User: What surface does this minibinder cover on its target, a bacterial ArsR family transcriptional regulator?

The target sequence: MDYENAAELLKIMGHPTRLRILMHLKNENKCVKNIWESLSLPQANVSQHLILMKNKGILNSERKGSQICYFLNNKSVMNILKYLEGGSDGLNP

The starting binder, 64 residues long: MSLEEINDIDMEMEEKKDYYILFFEYKTKNGKYEPFRAAIPKDEFENMTFEDIFKEEAKKIESQ

Here is the predicted structure of the unmutated complex.
Amino acid sequence: MDYENAAELLKIMGHPTRLRILMHLKNENKCVKNIWESLSLPQANVSQHLILMKNKGILNSERKGSQICYFLNNKSVMNILKYLEGGSDGLNP
Amino acid sequence: MSLEEINDIDMEMEEKKDYYILFFEYKTKNGKYEPFRAAIPKDEFENMTFEDIFKEEAKKIESQ
């Protein structure tokens, strides 16, 4: 295990707003407008979290016309999100 | 001066050892986009929003 990389991933994920964004992106790509509208947060706030997560290799982005859209491209993050979601639902087999 | 709209299509962040370099364009009241560039220590970035960073830079402009 690359402990430095793993610790950095957990540190970046350890923000409530970033977790909310990641849960929105877990199953589908979303463009920035859809994200900040869904979260009822300022565009700049959401964009800051997105560009940080892209810089850290958690997200990637693609241009779609006049918008930029993000998607999860990190299997470790996907698995962590699944565990966090499953843990909140209890221990359902 | 407040940060109401940015051009997040061309937004970039470059990581250095101890700081980030941010690039984005923001929309002025005239509807034009103007460039914004800042270097922010990594530990400060976690404690500051883009709005905070933008306002600090705007203070430098106003003090001219």

Advisor: It covers the target's helical stretch from Gln43 to Lys56, with Val32 and the region from Arg63 to Ile68 on one flank and Arg18 on the other. All structures and binding outcomes here are computed, and none has experimental support.

User: The first mutant changes the binder's Leu3 to Ile, Glu5 to Asn and Asp8 to Ala. Loop residue Asp8 lies against target Val32 and Ile68 and hydrogen-bonds to Gln43 and Ser47, while Leu3 and Glu5 graze target Ala44 and Gln43, respectively. Is this a predicted gain or loss for binding?

Advisor: A predicted loss, so the start remains the running best. Ala8 only brushes target Gln43 and Ser47, Ile3 and Asn5 hold no contact, and binder Ile6 loses its backbone hydrogen bond to Gln43. Removing the carboxylate is a plausible cause, though the mutations are not separated.

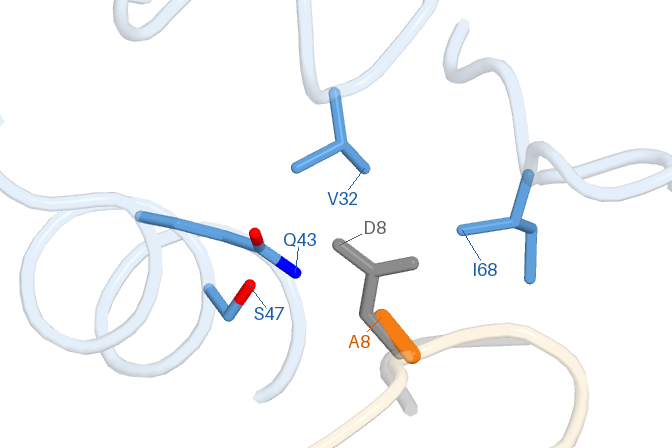
Binder Asp8 to Ala beside target Val32, Gln43, Ser47 and Ile68, with the old side chain gray, the new one orange and target residues blue. Only one of the repeated predictions is pictured each time, with dashes for its possible hydrogen bonds; the text follows the consensus of the predictions, so the two can differ.

User: Binder Phe50, in a loop, rests against target Gln48 and hydrogen-bonds to it through the backbone. Is weaker binding predicted for Phe50 to Pro?

Advisor: Yes, weaker binding is predicted, and the mutant has no reliable placement on the target. Proline lacks both the aromatic ring and a backbone NH, and either could matter.

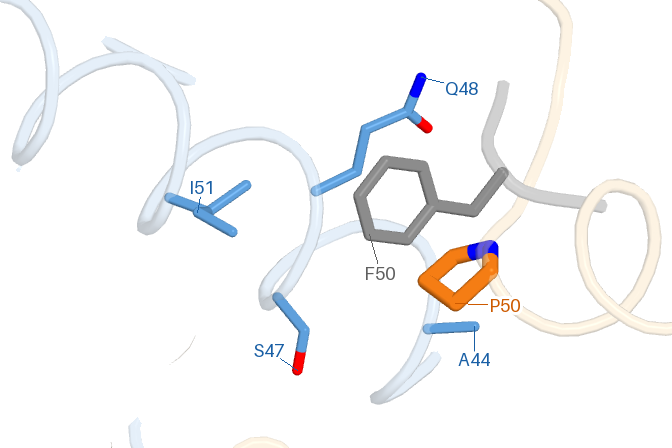
Binder Phe50 to Pro, with target Ala44, Ser47, Gln48 and Ile51.

User: The neighboring loop residue, Thr49, just grazes target Gln48. Is Thr49 to Ser expected to out-bind the running best?

Advisor: No, it is predicted to tie, and Thr49 stays. Serine makes the same light contact, suggesting that the methyl group contributes little.

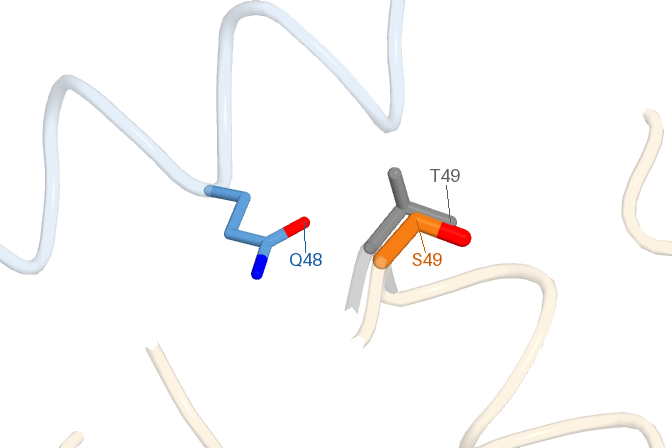
Binder Thr49 to Ser, with target Gln48.

User: Binder Glu51, in the same loop, has no lasting target contact. Is predicted binding worse or better with Glu51 to Asn?

Advisor: Better, by prediction, and this becomes the running best. Asn51 also stays clear of the target, but binder Phe45 now reaches target Ile51. Binder Glu46 trades its salt bridge with target Arg18 for one with Lys11, near the like-charged Glu8. The benefit seems indirect, perhaps through how the loop settles.

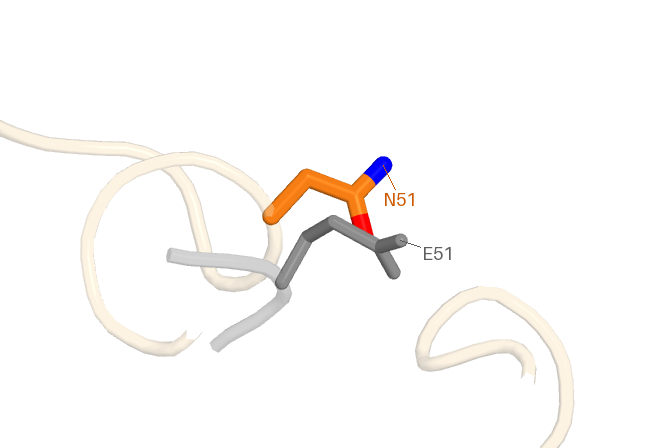
Binder Glu51 to Asn, with no target residue close enough to draw.

User: Phe45, in the binder's first helix, sits against target Gln48, Ile51 and Leu52, with a backbone hydrogen bond to Gln48. After Phe45 to Tyr, is modelled binding more or less avid?

Advisor: Apparently neither; predicted binding looks unchanged, and Phe45 stays. Tyrosine adds a hydrogen bond to the backbone of target Gln48 but leaves Ile51, while binder Asp8 loses its bond to Ser47 and Glu46 returns to Arg18. The extra bond seems to bring no net benefit.

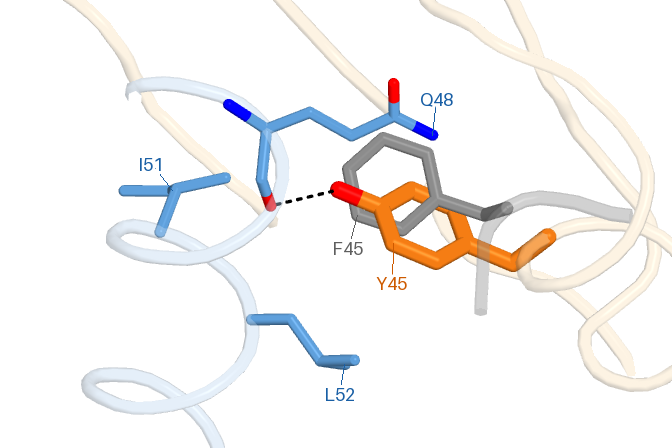
Binder Phe45 to Tyr, with target Gln48, Ile51 and Leu52.

User: Would Asp10 to Glu, at a binder loop position with no persistent target contact, be a gain or a loss?

Advisor: A predicted gain, carried forward into the running best. Glu10 keeps the charge and makes no persistent contact either, so the contacts do not explain this result.

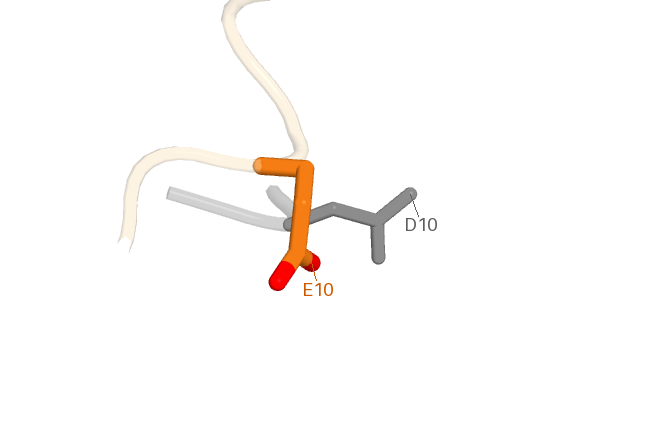
Binder Asp10 to Glu, with no target residue in drawing range.

User: Consider Leu3 to Phe, Thr49 to Asn and Ile53 to Pro, all in binder loops. Leu3 skims target Ala44, Thr49 skims Asn45 and Gln48, and Ile53 skims Gln48. Is this mutant predicted to bind less well than the running best?

Advisor: Yes, much weaker binding is predicted. The binder docks differently, with Phe3 against target Pro42, Asn49 making backbone hydrogen bonds to target Asn74 and Ser76, and Pro53 out of contact. Proline may distort the loop, but no mutation can be singled out.

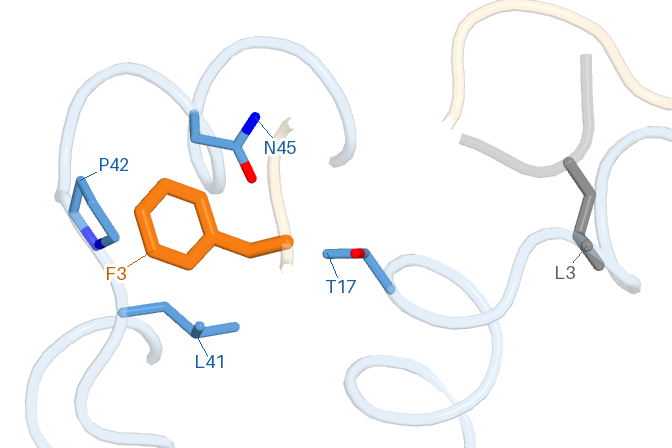
Binder Leu3 to Phe, with the old binder overlaid on the new pose, near target Thr17, Leu41, Pro42 and Asn45.

User: Another mutant combines Glu5 to Leu, Phe45 to Trp and Asn47 to Asp. Binder Glu5 brushes target Gln43, Phe45 covers Gln48, Ile51 and Leu52, and Asn47 brushes His15. Can it be expected to out-bind the running best?

Advisor: No, it is predicted to fall far short. Leu5 meets target Ala44, Trp45 keeps the same partners, and Asp47 loses touch. The binder shifts, separating its Ile6 from target Ala44 and its Ile9 from Arg63 and Ser66. The bulkier ring might force that shift, though the other mutations could too.

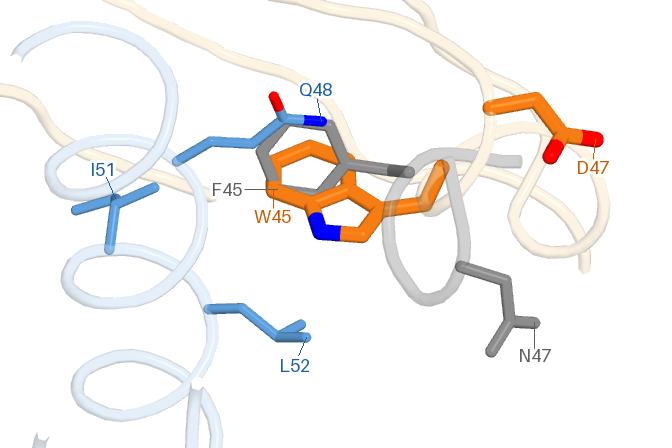
Binder Phe45 to Trp and Asn47 to Asp, with target Gln48, Ile51 and Leu52.

User: Phe45 still contacts target Gln48, Ile51 and Leu52. With Glu10 now in the binder, is computed binding worse or better with Phe45 to Tyr?

Advisor: Worse, in this prediction. Tyrosine again bonds to the backbone of target Gln48 and gives up Ile51. Binder Glu46 switches from target Lys11 to Arg18, and Ile6 leaves Ala44. Given the earlier tie, the hydroxyl appears neutral at best on this partly nonpolar patch.

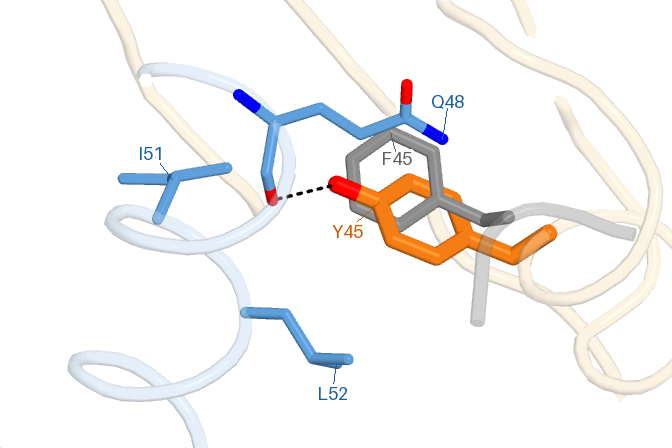
Binder Phe45 to Tyr in the Glu10 design, with target Gln48, Ile51 and Leu52.

User: Binder Glu46, in the same helix, forms a salt bridge with target Lys11, lies against Ile12 and Leu52, has a backbone hydrogen bond with Arg18 and sits near Glu8. After Glu46 to Asp, is predicted binding more or less avid?

Advisor: Less avid, the predictions suggest. Asp46 instead pairs with target Arg18 and touches His15, while binder Phe45 loses target Ile51 and Phe50 loses Asn45. The shorter side chain probably cannot reach Lys11 while covering Ile12 and Leu52.

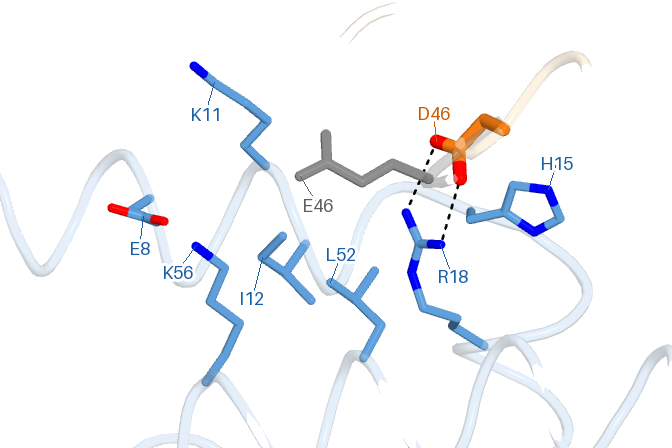
Binder Glu46 to Asp, with target Glu8, Lys11, Ile12, His15, Arg18, Leu52 and Lys56.

User: The binder's loop residue Met48 meets the target only through a backbone hydrogen bond to Gln48. Would Met48 to Val be a gain or a loss?

Advisor: A large predicted loss. The bond survives, but binder Phe45 leaves target Ile51 and Ile6 moves from Ala44 to Gln43. Methionine may support the loop from within, in a way that short, branched valine cannot.

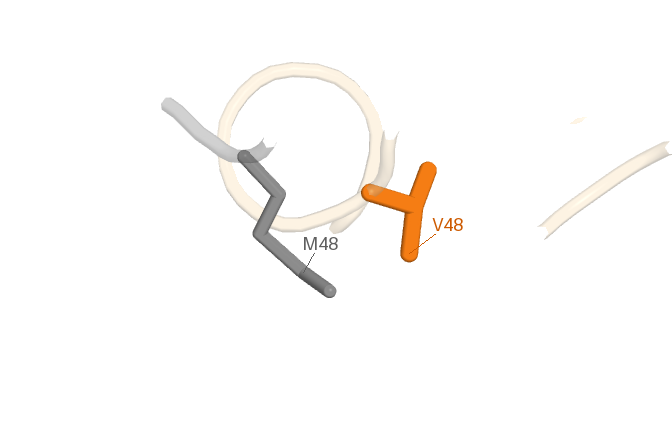
Binder Met48 to Val, with no target residue near enough to show.

User: Ala38 lies in a binder strand, with no regular target contact. Is weaker binding expected from Ala38 to Val?

Advisor: Yes, far weaker binding is expected. Val38 stays off the target, yet binder Phe45 loses target Ile51 and Glu46 swaps Lys11 for Arg18. Extra bulk may disturb the binder's own packing and displace that helix.

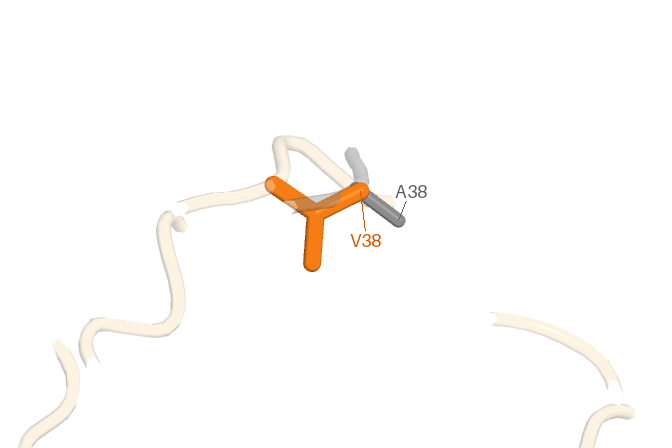
Binder Ala38 to Val, with no target residue close enough to draw.

User: Take Asn7 to Tyr, Met13 to Tyr and Phe50 to Asn. Binder Asn7 has no stable contact, strand residue Met13 lies across target Ile51, Leu52 and Asn55, and Phe50 covers Ala44, Asn45 and Gln48, with backbone hydrogen bonds to the latter two. Can this mutant, as modelled, out-bind the running best?

Advisor: No, it falls far short in the prediction, with no dependable docked arrangement. Two nonpolar contact residues change at once, which is plausibly costly, but their shares are unknown.

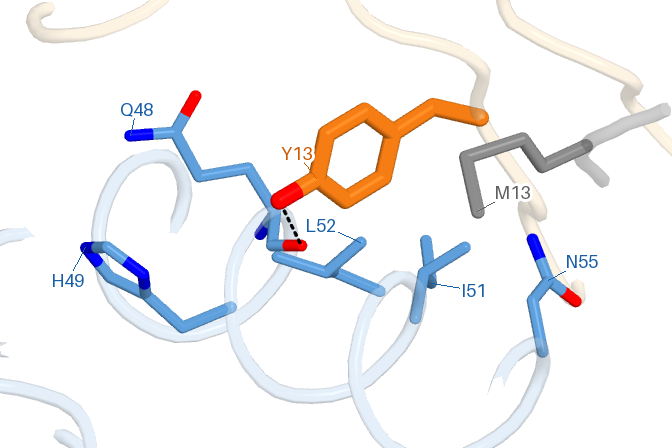
Binder Met13 to Tyr, with target Gln48, His49, Ile51, Leu52 and Asn55.

User: Binder Thr49 lightly touches target Asn45 and Gln48. Is predicted binding worse or better with Thr49 to Leu?

Advisor: Much worse, by prediction, and the binder's position becomes uncertain. Since serine is tolerated, the loop may need a small hydroxyl-bearing residue here to hold its shape.

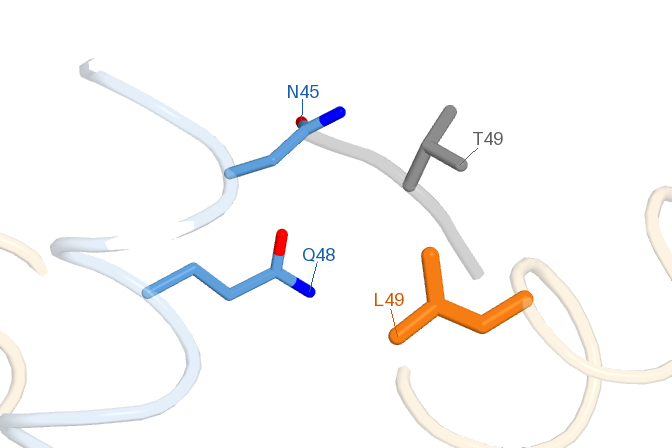
Binder Thr49 to Leu, overlaid on the earlier pose, with target Asn45 and Gln48.

User: Ile6, in the binder's first strand, rests against target Ala44 and makes a backbone hydrogen bond to Gln43. After Ile6 to Tyr, is binding expected to be more or less avid?

Advisor: Far less avid, as modelled. Tyr6 merely grazes target Gln43. Binder Glu10 picks up target Ile68, but Ile9 loses Arg63 and Ser66, and Phe50 loses Ala44. The large ring probably keeps this strand from seating closely.

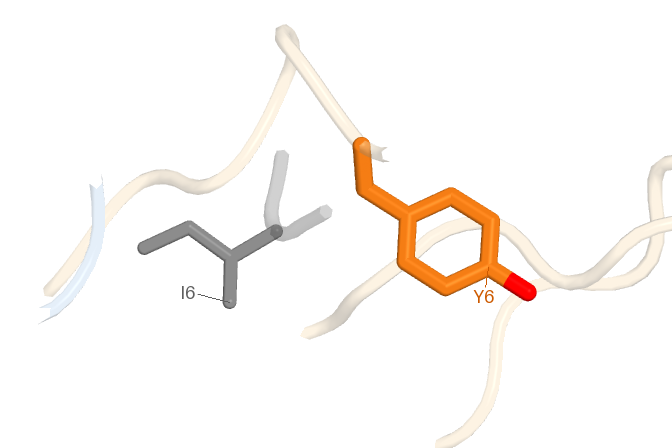
Binder Ile6 to Tyr, with the old binder overlaid on the new pose and no target residue in range.

User: The binder's strand residue Tyr20 lies against target Leu52 and Lys56 and hydrogen-bonds to that lysine. Would Tyr20 to Trp be a gain or a loss?

Advisor: A large predicted loss, with no trustworthy placement on the target. Tryptophan lacks the hydroxyl that can accept a hydrogen bond from lysine, and its wider ring may not fit.

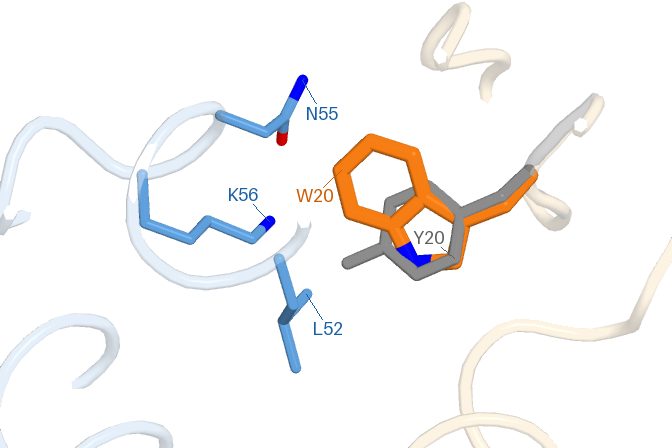
Binder Tyr20 to Trp, overlaid on the earlier pose, with target Leu52, Asn55 and Lys56.

User: Consider Glu4 to Ile, Ile9 to Leu and Lys59 to Arg. In binder loops, Glu4 skims target Gln43 and Ala44, and Ile9 contacts Arg63 and Ser66. Lys59, in the second helix, holds no contact. Is weaker binding predicted for this mutant than for the running best?

Advisor: No; much better binding is predicted, and all three mutations join the running best. Leu9 adds target Gln67 and Ile68, Ile4 keeps the light contacts, and Arg59 stays clear. Binder Leu3 now meets target Pro42, and Glu15 nears the like-charged Glu8. Leucine's shape may suit the target's strands better, though its contribution is not isolated.

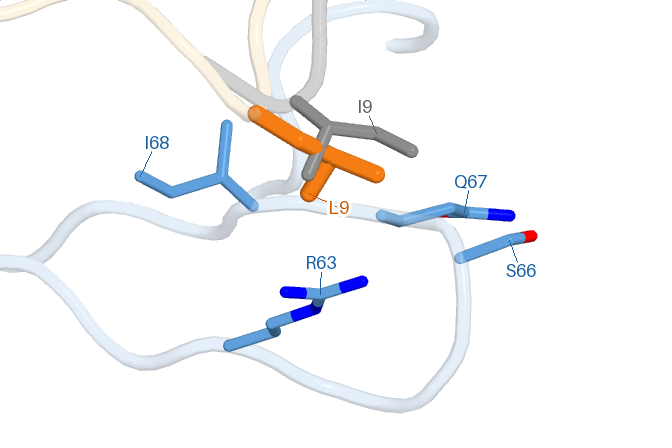
Binder Ile9 to Leu, with target Arg63, Ser66, Gln67 and Ile68.

User: Now take Ile4 to Trp, Asp8 to Leu and Glu46 to Leu. Binder Ile4 skims target Gln43 and Ala44, Asp8 touches Val32 and hydrogen-bonds to Gln43 and Ser47, and Glu46 pairs with Lys11 while contacting Ile12, Arg18 and Leu52. Can this mutant be expected to out-bind the running best?

Advisor: No, it is predicted to fall far short. Trp4 loses contact, Leu8 only rests against target Gln43, and Leu46 just brushes Lys11, Arg18 and Leu52. Binder Phe45 also leaves target Ile51. Losing both carboxylates is a likely cause, though the tryptophan could contribute.

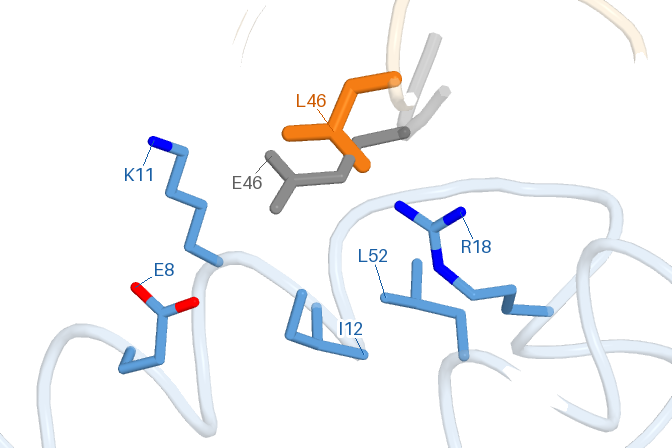
Binder Glu46 to Leu, with target Glu8, Lys11, Ile12, Arg18 and Leu52.

User: Which design is best overall, and what does this target want?

Advisor: The best carries Glu4 to Ile, Ile9 to Leu, Asp10 to Glu, Glu51 to Asn and Lys59 to Arg. It is predicted to bind far better than the start, with a confidently modelled interface.

Its sequence: MSLIEINDLEMEMEEKKDYYILFFEYKTKNGKYEPFRAAIPKDEFENMTFNDIFKEEARKIESQ

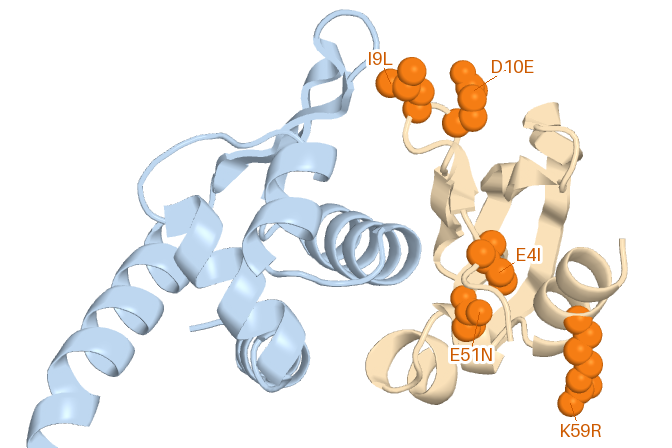
The whole final complex, with the target pale blue, the binder pale orange and side chains that differ from the start as orange spheres.

The predictions favor nonpolar cover over target Ile51 and Leu52, supplied by binder Met13 and Phe45, with Met11 and Tyr20 at the edges. Binder Phe50 covers target Ala44, Asn45 and Gln48, while aliphatic Ile6 and Leu9 fit against Ala44 and the Arg63 to Ile68 region, respectively.

Around that center they favor polar partners: binder Asp8 for target Gln43 and Ser47, the full length of Glu46 for Lys11, and Glu15 and Tyr20 for Lys56. The binder's backbone hydrogen bonds to target Gln43 and Gln48 also appear worth preserving.

They disfavor larger rings at binder positions 6 and 20, proline at 50, valine at 38 or 48, leucine at 49 and, with less certainty, removal of the carboxylates at 8 and 46. Positions off the interface deserve attention too, since Glu10 and Asn51 each improve predicted binding without any lasting contact of their own.